A histidine sits midway along a helix of SarZ, a bacterial transcriptional regulator, with greasy side chains on one side of it and polar ones on the other. That helix and a nearby polar patch formed the site for a 63-residue minibinder built from two helices.

The SarZ target: MAKTELKILIGLHRAVNYIDRQSTKIFSEYNLTMGQFAVLEALYHKGDMTIGQVQEKILSSSGTIPLIINNLEKRGYLIRKADSKDKRRCILHITAQGQELIGQVYPRNEARIIELMTHWTDEEKEQLAILLKKFGDEMNGEKD

The starting binder: QSDFEVDEEDLEEVEELVAEAEEAVEDAAEANSDNLDDAIRRLQSLQRLREMVLAHFEEQQQQ

Folding the sequences together gives this model.
Amino acid sequence: MAKTELKILIGLHRAVNYIDRQSTKIFSEYNLTMGQFAVLEALYHKGDMTIGQVQEKILSSSGTIPLIINNLEKRGYLIRKADSKDKRRCILHITAQGQELIGQVYPRNEARIIELMTHWTDEEKEQLAILLKKFGDEMNGEKD
Amino acid sequence: QSDFEVDEEDLEEVEELVAEAEEAVEDAAEANSDNLDDAIRRLQSLQRLREMVLAHFEEQQQQ
């Protein structure tokens, strides 16, 4: 493996680990796991979703998503509604209690993430975001 | 150029990442947390990274 690519890979792992550790400290004050936060945040910002739609948007493993949803429902942060078009599906809906929780947690986490990046200029952050986008993007294939 | 070369400090950082991920798995298992599977996947990813870094050092020593 080329030296530069391996150095980048190490750096990406270190950065994600550091960011996630900081976020998890905040989440733990509310007795939330990273996955529970992700589900609530998705419902809060995107509205009602099926379990399949949550699985598509969340990085957690598909086997973990049902357990996360059950835990959040038991705590009163979301409810299941029957899908009027398919009785076998359910639609997840964030409760007022869940909205209040995410309204406290989300701004704290956002502020911490911004704080972690104050050592970069706006230009540096923009350039980094452009470079990282290339991993999940087919721009190189389109430019051919 | 030293900034772009993988060195022993990088290996130490990767070892620390692995150790932290091992602790996270232990903590998630003890708490019966719904993040256990994700913690295990992260540990496995970091173990693979460590193997790549170790292989890199072995290749350099042969040169």

Every structure and binding effect described here was computed, and none was measured in a laboratory. Each variant was made from the current lead, initially the starting binder, and compared with it. Swaps always refer to binder residues.

## Variant 1: E13R, D34N, D38N

Per the model, E13R, D34N and D38N together probably impaired recognition severely. No reliable pose emerged. In the starting binder, E13 had formed a salt bridge with the target's R14, D34 had hydrogen-bonded to its T33, Q36 and N71, and D38 to its S60 and S61. Removing three acids at once left the culprit unclear.

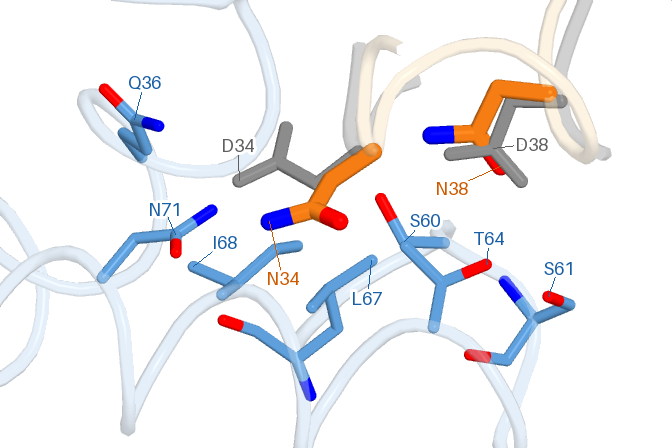
D34N and D38N laid onto the earlier pose near target Q36, S60, S61 and N71, with old side chains gray, new ones orange and target residues blue. In every panel, a dashed line is a polar contact in that particular model; the text follows the consensus of the predictions, so the two can differ.

## Variant 2: E13A, E20L, D34G

The E13A, E20L, D34G form was predicted to grip far less tightly, and its position was uncertain. Binder E20 had hydrogen-bonded to target N17 and paired with R21, neither of which a leucine side chain can do. Glycine also stripped away the binder's D34 side chain, which had rested against target Q36, L67 and I68.

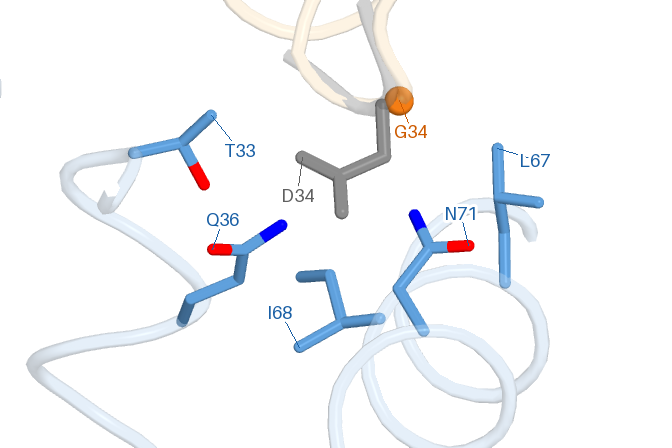
D34G laid onto the earlier pose, with target T33, Q36, L67, I68 and N71.

## Variant 3: D10L, S33D

Predicted affinity after D10L and S33D was reduced, with no dependable pose. Leucine could not keep the salt bridge between binder D10 and target K7, a plausible cost. Binder S33 had only grazed target T33, though its swap may also have contributed.

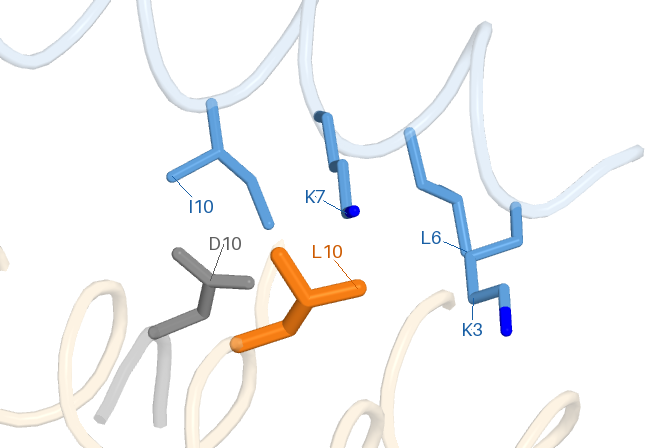
D10L beside target K3, L6, K7 and I10.

## Variant 4: F4A, E20N, N35Q

For F4A, E20N and N35Q, the computed verdict was a badly impaired binder. The model could not place it with confidence. Binder F4 had only brushed the target, and N35 had leaned on target T33. Asparagine at binder position 20 could still offer hydrogen bonds, but had no charge to pair with target R21.

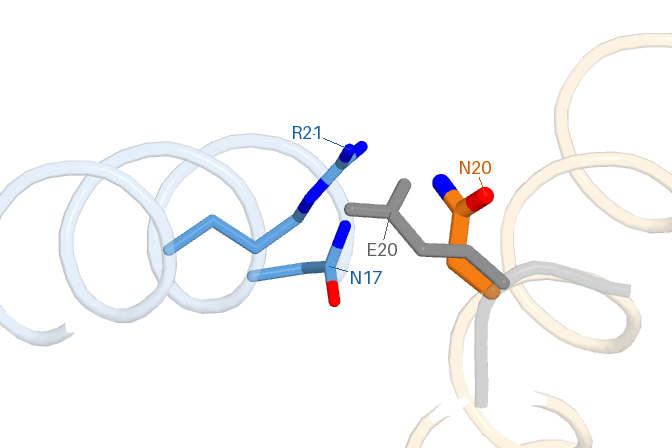
E20N beside target N17 and R21.

## Variant 5: N35D, L46F

N35D and L46F improved predicted engagement, and this became the current lead. In the second helix, binder L46 had touched only target H13, whereas phenylalanine reached both H13 and N17. Binder S45 also gained a hydrogen bond to that histidine, while D35 kept the contact with target T33. A broad aromatic ring may cover this stretch of helix better, but neither swap was tested alone.

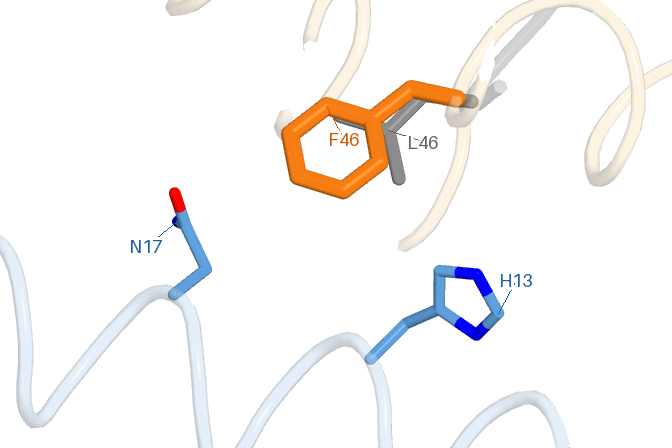
L46F beside target H13 and N17.

## Variant 6: D3H, E20I, D37N

The modelled outcome of D3H, E20I and D37N was a large loss, leaving no trustworthy pose. Binder D3 and D37 had made only glancing contacts. Suspicion therefore fell on isoleucine, which put a hydrocarbon where an acid had met the target's polar N17 and R21.

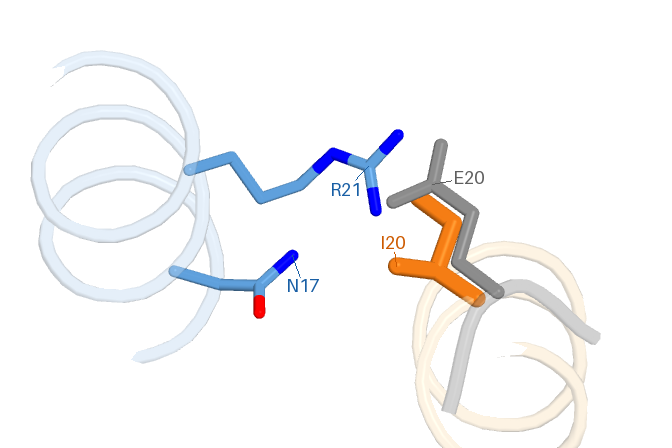
E20I beside target N17 and R21.

## Variant 7: Q1S, F4S, E13I

Per the model, Q1S, F4S and E13I probably enhanced recognition, and all three joined the lead. Binder I13 gave up the salt bridge to target R14 but still lay against it, plausibly along the arginine's hydrocarbon stem. Both serines had little or no target contact. Target I10 gained binder D10 as a neighbour and lost V6. These shifts did not clearly explain the gain, but that salt bridge was evidently dispensable.

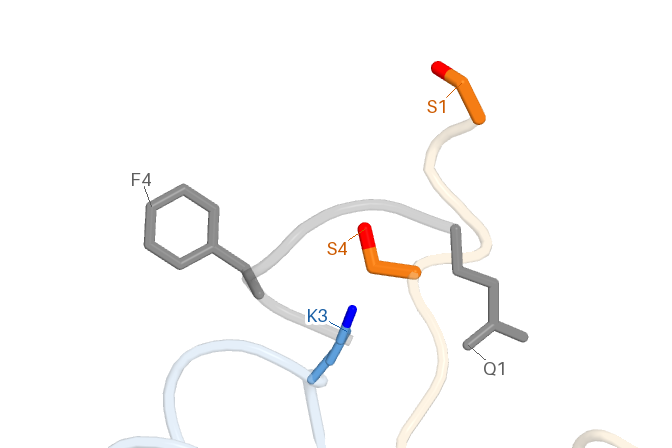
F4S and Q1S, with the old binder laid onto the new pose and target K3 drawn.

## Variant 8: I13A, D34M, R41E

The I13A, D34M, R41E form was expected to hold the target far more weakly, and had no settled pose. Alanine offered target R14 less surface, and methionine could not reproduce the hydrogen bonds of binder D34. Glutamate reversed the charge of binder R41, which had bonded to the backbone of target L59.

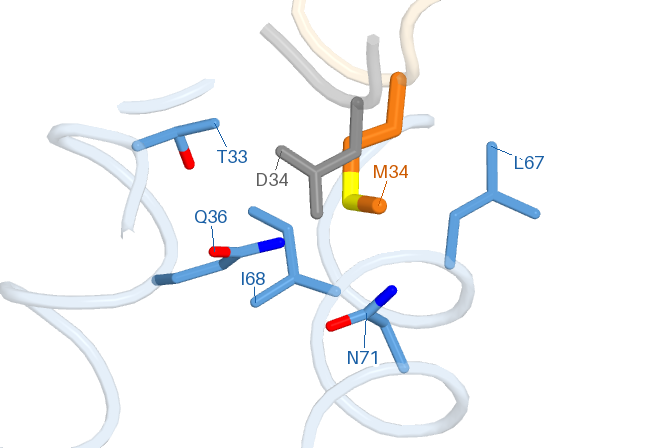
D34M among target T33, Q36, L67, I68 and N71.

## Variant 9: V6A, R42V, M52D

Computed affinity after V6A, R42V and M52D fell sharply, and the pose became unreliable. Binder V6 had touched target L6, R42 had paired with target D20, and M52 had covered target M1 and L9. The swaps shrank a greasy contact, removed a charge partner and put an acid against nonpolar surface, any of which could have hurt.

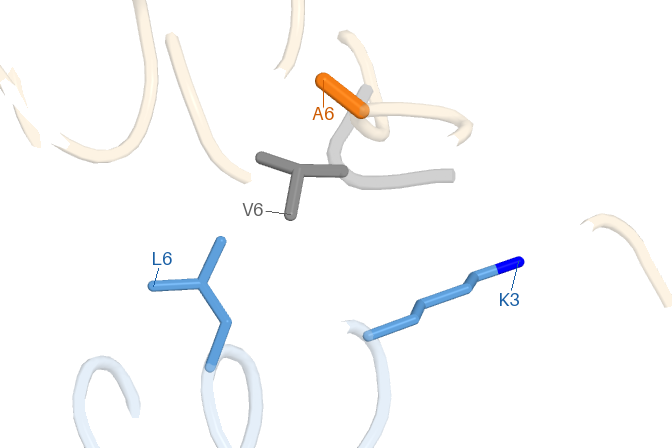
V6A beside target K3 and L6.

## Variant 10: D34P, R41P

With D34P and R41P, the predicted verdict was a much poorer binder. No convincing pose was found. Proline could supply neither residue's side-chain hydrogen bonds, and at position 41 it may also have disrupted the binder's second helix.

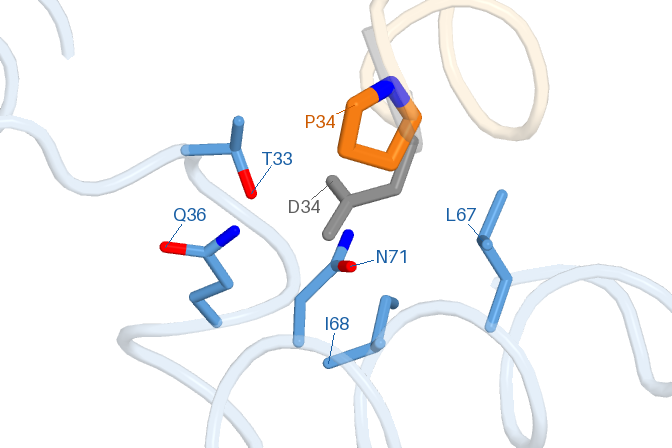
D34P laid onto the earlier pose, with target T33, Q36, L67, I68 and N71.

## Variant 11: D34T, R42Q, F46M

D34T, R42Q and F46M greatly reduced modelled engagement. Binder T34 kept the hydrogen bond to target Q36 but lost those to T33 and N71, although binder D35 picked up the one to T33. Binder Q42 let go of target D20, and M46 touched target H13 without reaching N17. The bond from binder S45 to the histidine vanished too, so the damage looked widespread.

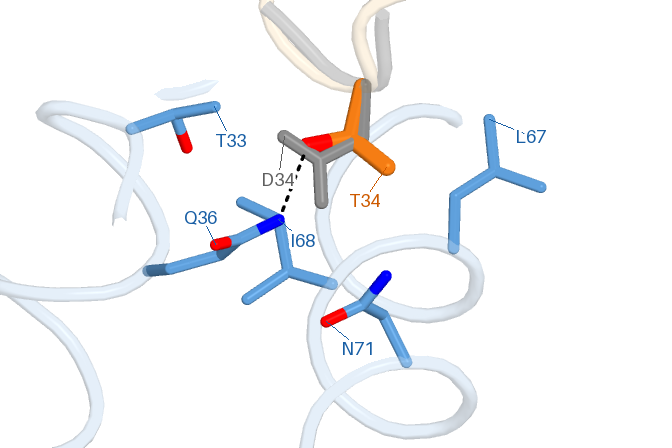
D34T among target T33, Q36, L67, I68 and N71.

## Variant 12: D38N, R42M

Per the model, D38N and R42M probably weakened recognition drastically. Neither new side chain held a steady contact, so the hydrogen bond to target S60 and the salt bridge to target D20 both disappeared. Binder D34, though unchanged, lost touch with target L67 and N71, suggesting that the disturbance spread.

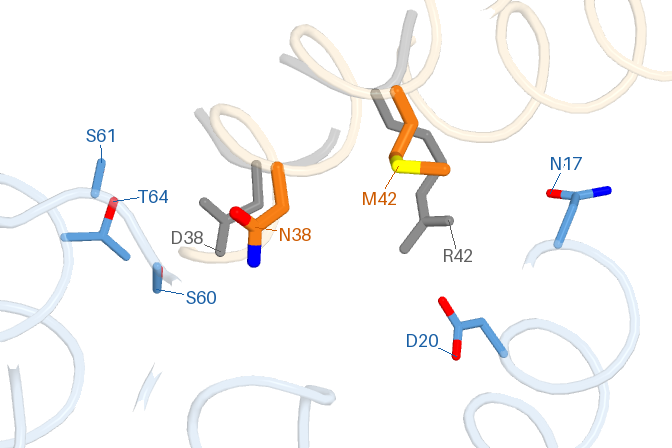
D38N and R42M with target N17, D20, S60, S61 and T64.

## Variant 13: F46W, L49A

The F46W, L49A form had a far looser predicted grip and no clear pose. Binder L49 had spanned target L9, I10 and H13, so alanine probably left a gap there. Tryptophan added bulk a helical turn away, and the two effects could not be separated.

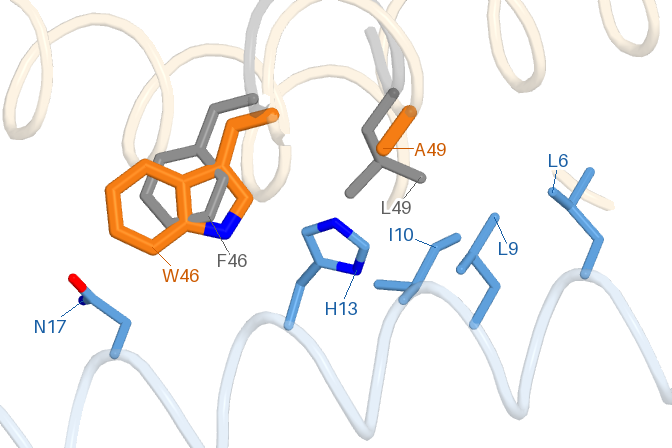
L49A and F46W along target L6, L9, I10, H13 and N17.

## Variant 14: R42I, F46W

Expected affinity after R42I and F46W dropped steeply. Binder W46 still lay on target H13 and N17, but the hydrogen bond from binder S45 to the histidine was gone, perhaps displaced by the larger ring. Binder I42 made no lasting contact, again leaving target D20 without its salt bridge.

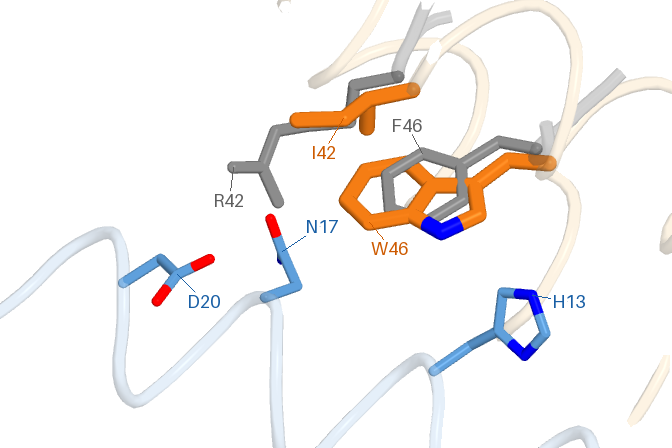
F46W and R42I beside target H13, N17 and D20.

## Variant 15: V6I, E20D, H56Q

For V6I, E20D and H56Q, the computed verdict was an improved binder, which took over as the lead. Binder I6 extended valine's contact with target L6 to include K7, and binder I13 now reached target I10. The shorter acid at binder position 20 kept its bonds to target N17 and R21, while binder Q56 stayed on target L6. Fuller nonpolar packing may explain the gain, though no swap was isolated.

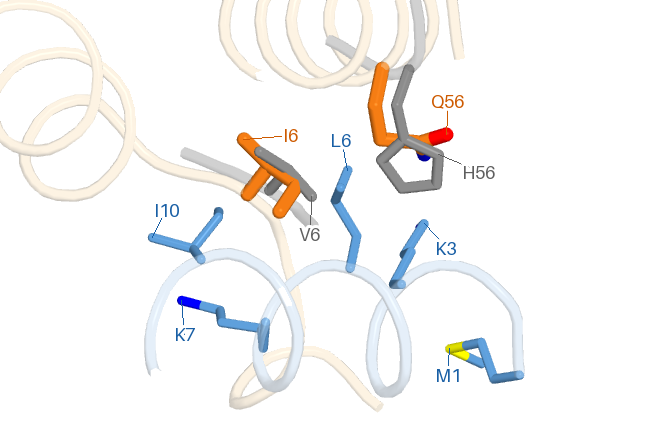
V6I and H56Q with target M1, K3, L6, K7 and I10.

## Variant 16: D10E, D35R, R42F

D10E, D35R and R42F cut predicted engagement heavily, and the pose was left in doubt. Lengthening binder D10, the partner of target K7, at least preserved its charge. The other swaps looked harsher: arginine replaced an acid that had bonded to the backbone of target M34 and G35, and phenylalanine could not pair with target D20.

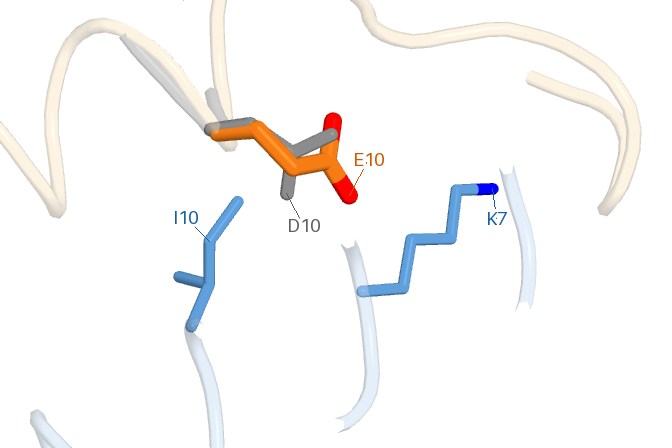
D10E beside target K7 and I10.

## Variant 17: E5D, D38A

The modelled outcome of E5D and D38A was essentially no change, so the lead stood. Binder position 5 bonded to target K7 through its backbone, which the shorter side chain preserved. Binder A38 lost the hydrogen bond to target S60 at little apparent cost. In hindsight, that points to R42M as the likelier problem in variant 12.

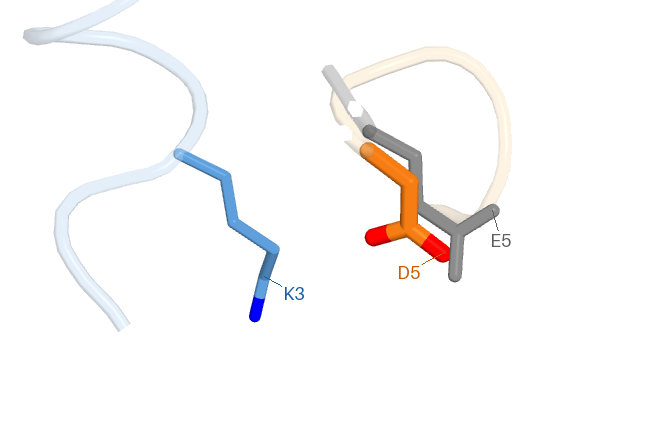
E5D beside target K3.

## What SarZ wants from a binder

The best design was variant 15, carrying Q1S, F4S, V6I, E13I, E20D, N35D, L46F and H56Q. It was predicted to bind far better than the starting binder, with a confidently modelled interface.

Its sequence: SSDSEIDEEDLEIVEELVADAEEAVEDAAEANSDDLDDAIRRLQSFQRLREMVLAQFEEQQQQ

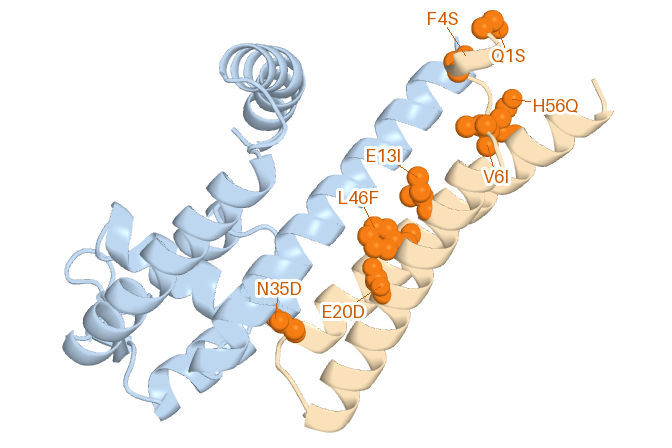
The final complex, with the target pale blue, the binder pale orange and side chains that differ from the start as orange spheres.

The predictions favored a nonpolar core. Binder I6, I13, V14, L17, L49, M52 and V53 covered the target helix from L6 to N17, with phenylalanine at position 46 over target H13 and N17. Variants that put alanine into this core, or methionine or tryptophan at position 46, all fared worse.

Around the core, they favored matched charges: binder D10 for target K7, an acid at position 20 for target N17 and R21, and R42 for target D20. At the polar patch, they favored binder D34 bonding to target T33, Q36 and N71, with D35 alongside reaching the target backbone. The acids at binder positions 13 and 38 were dispensable.

Because swaps always came in groups, these preferences remain inferences. The clearest things to avoid were replacing binder D34, replacing R42 and removing the charge at position 20, since every variant that did any of these was predicted to bind far more weakly.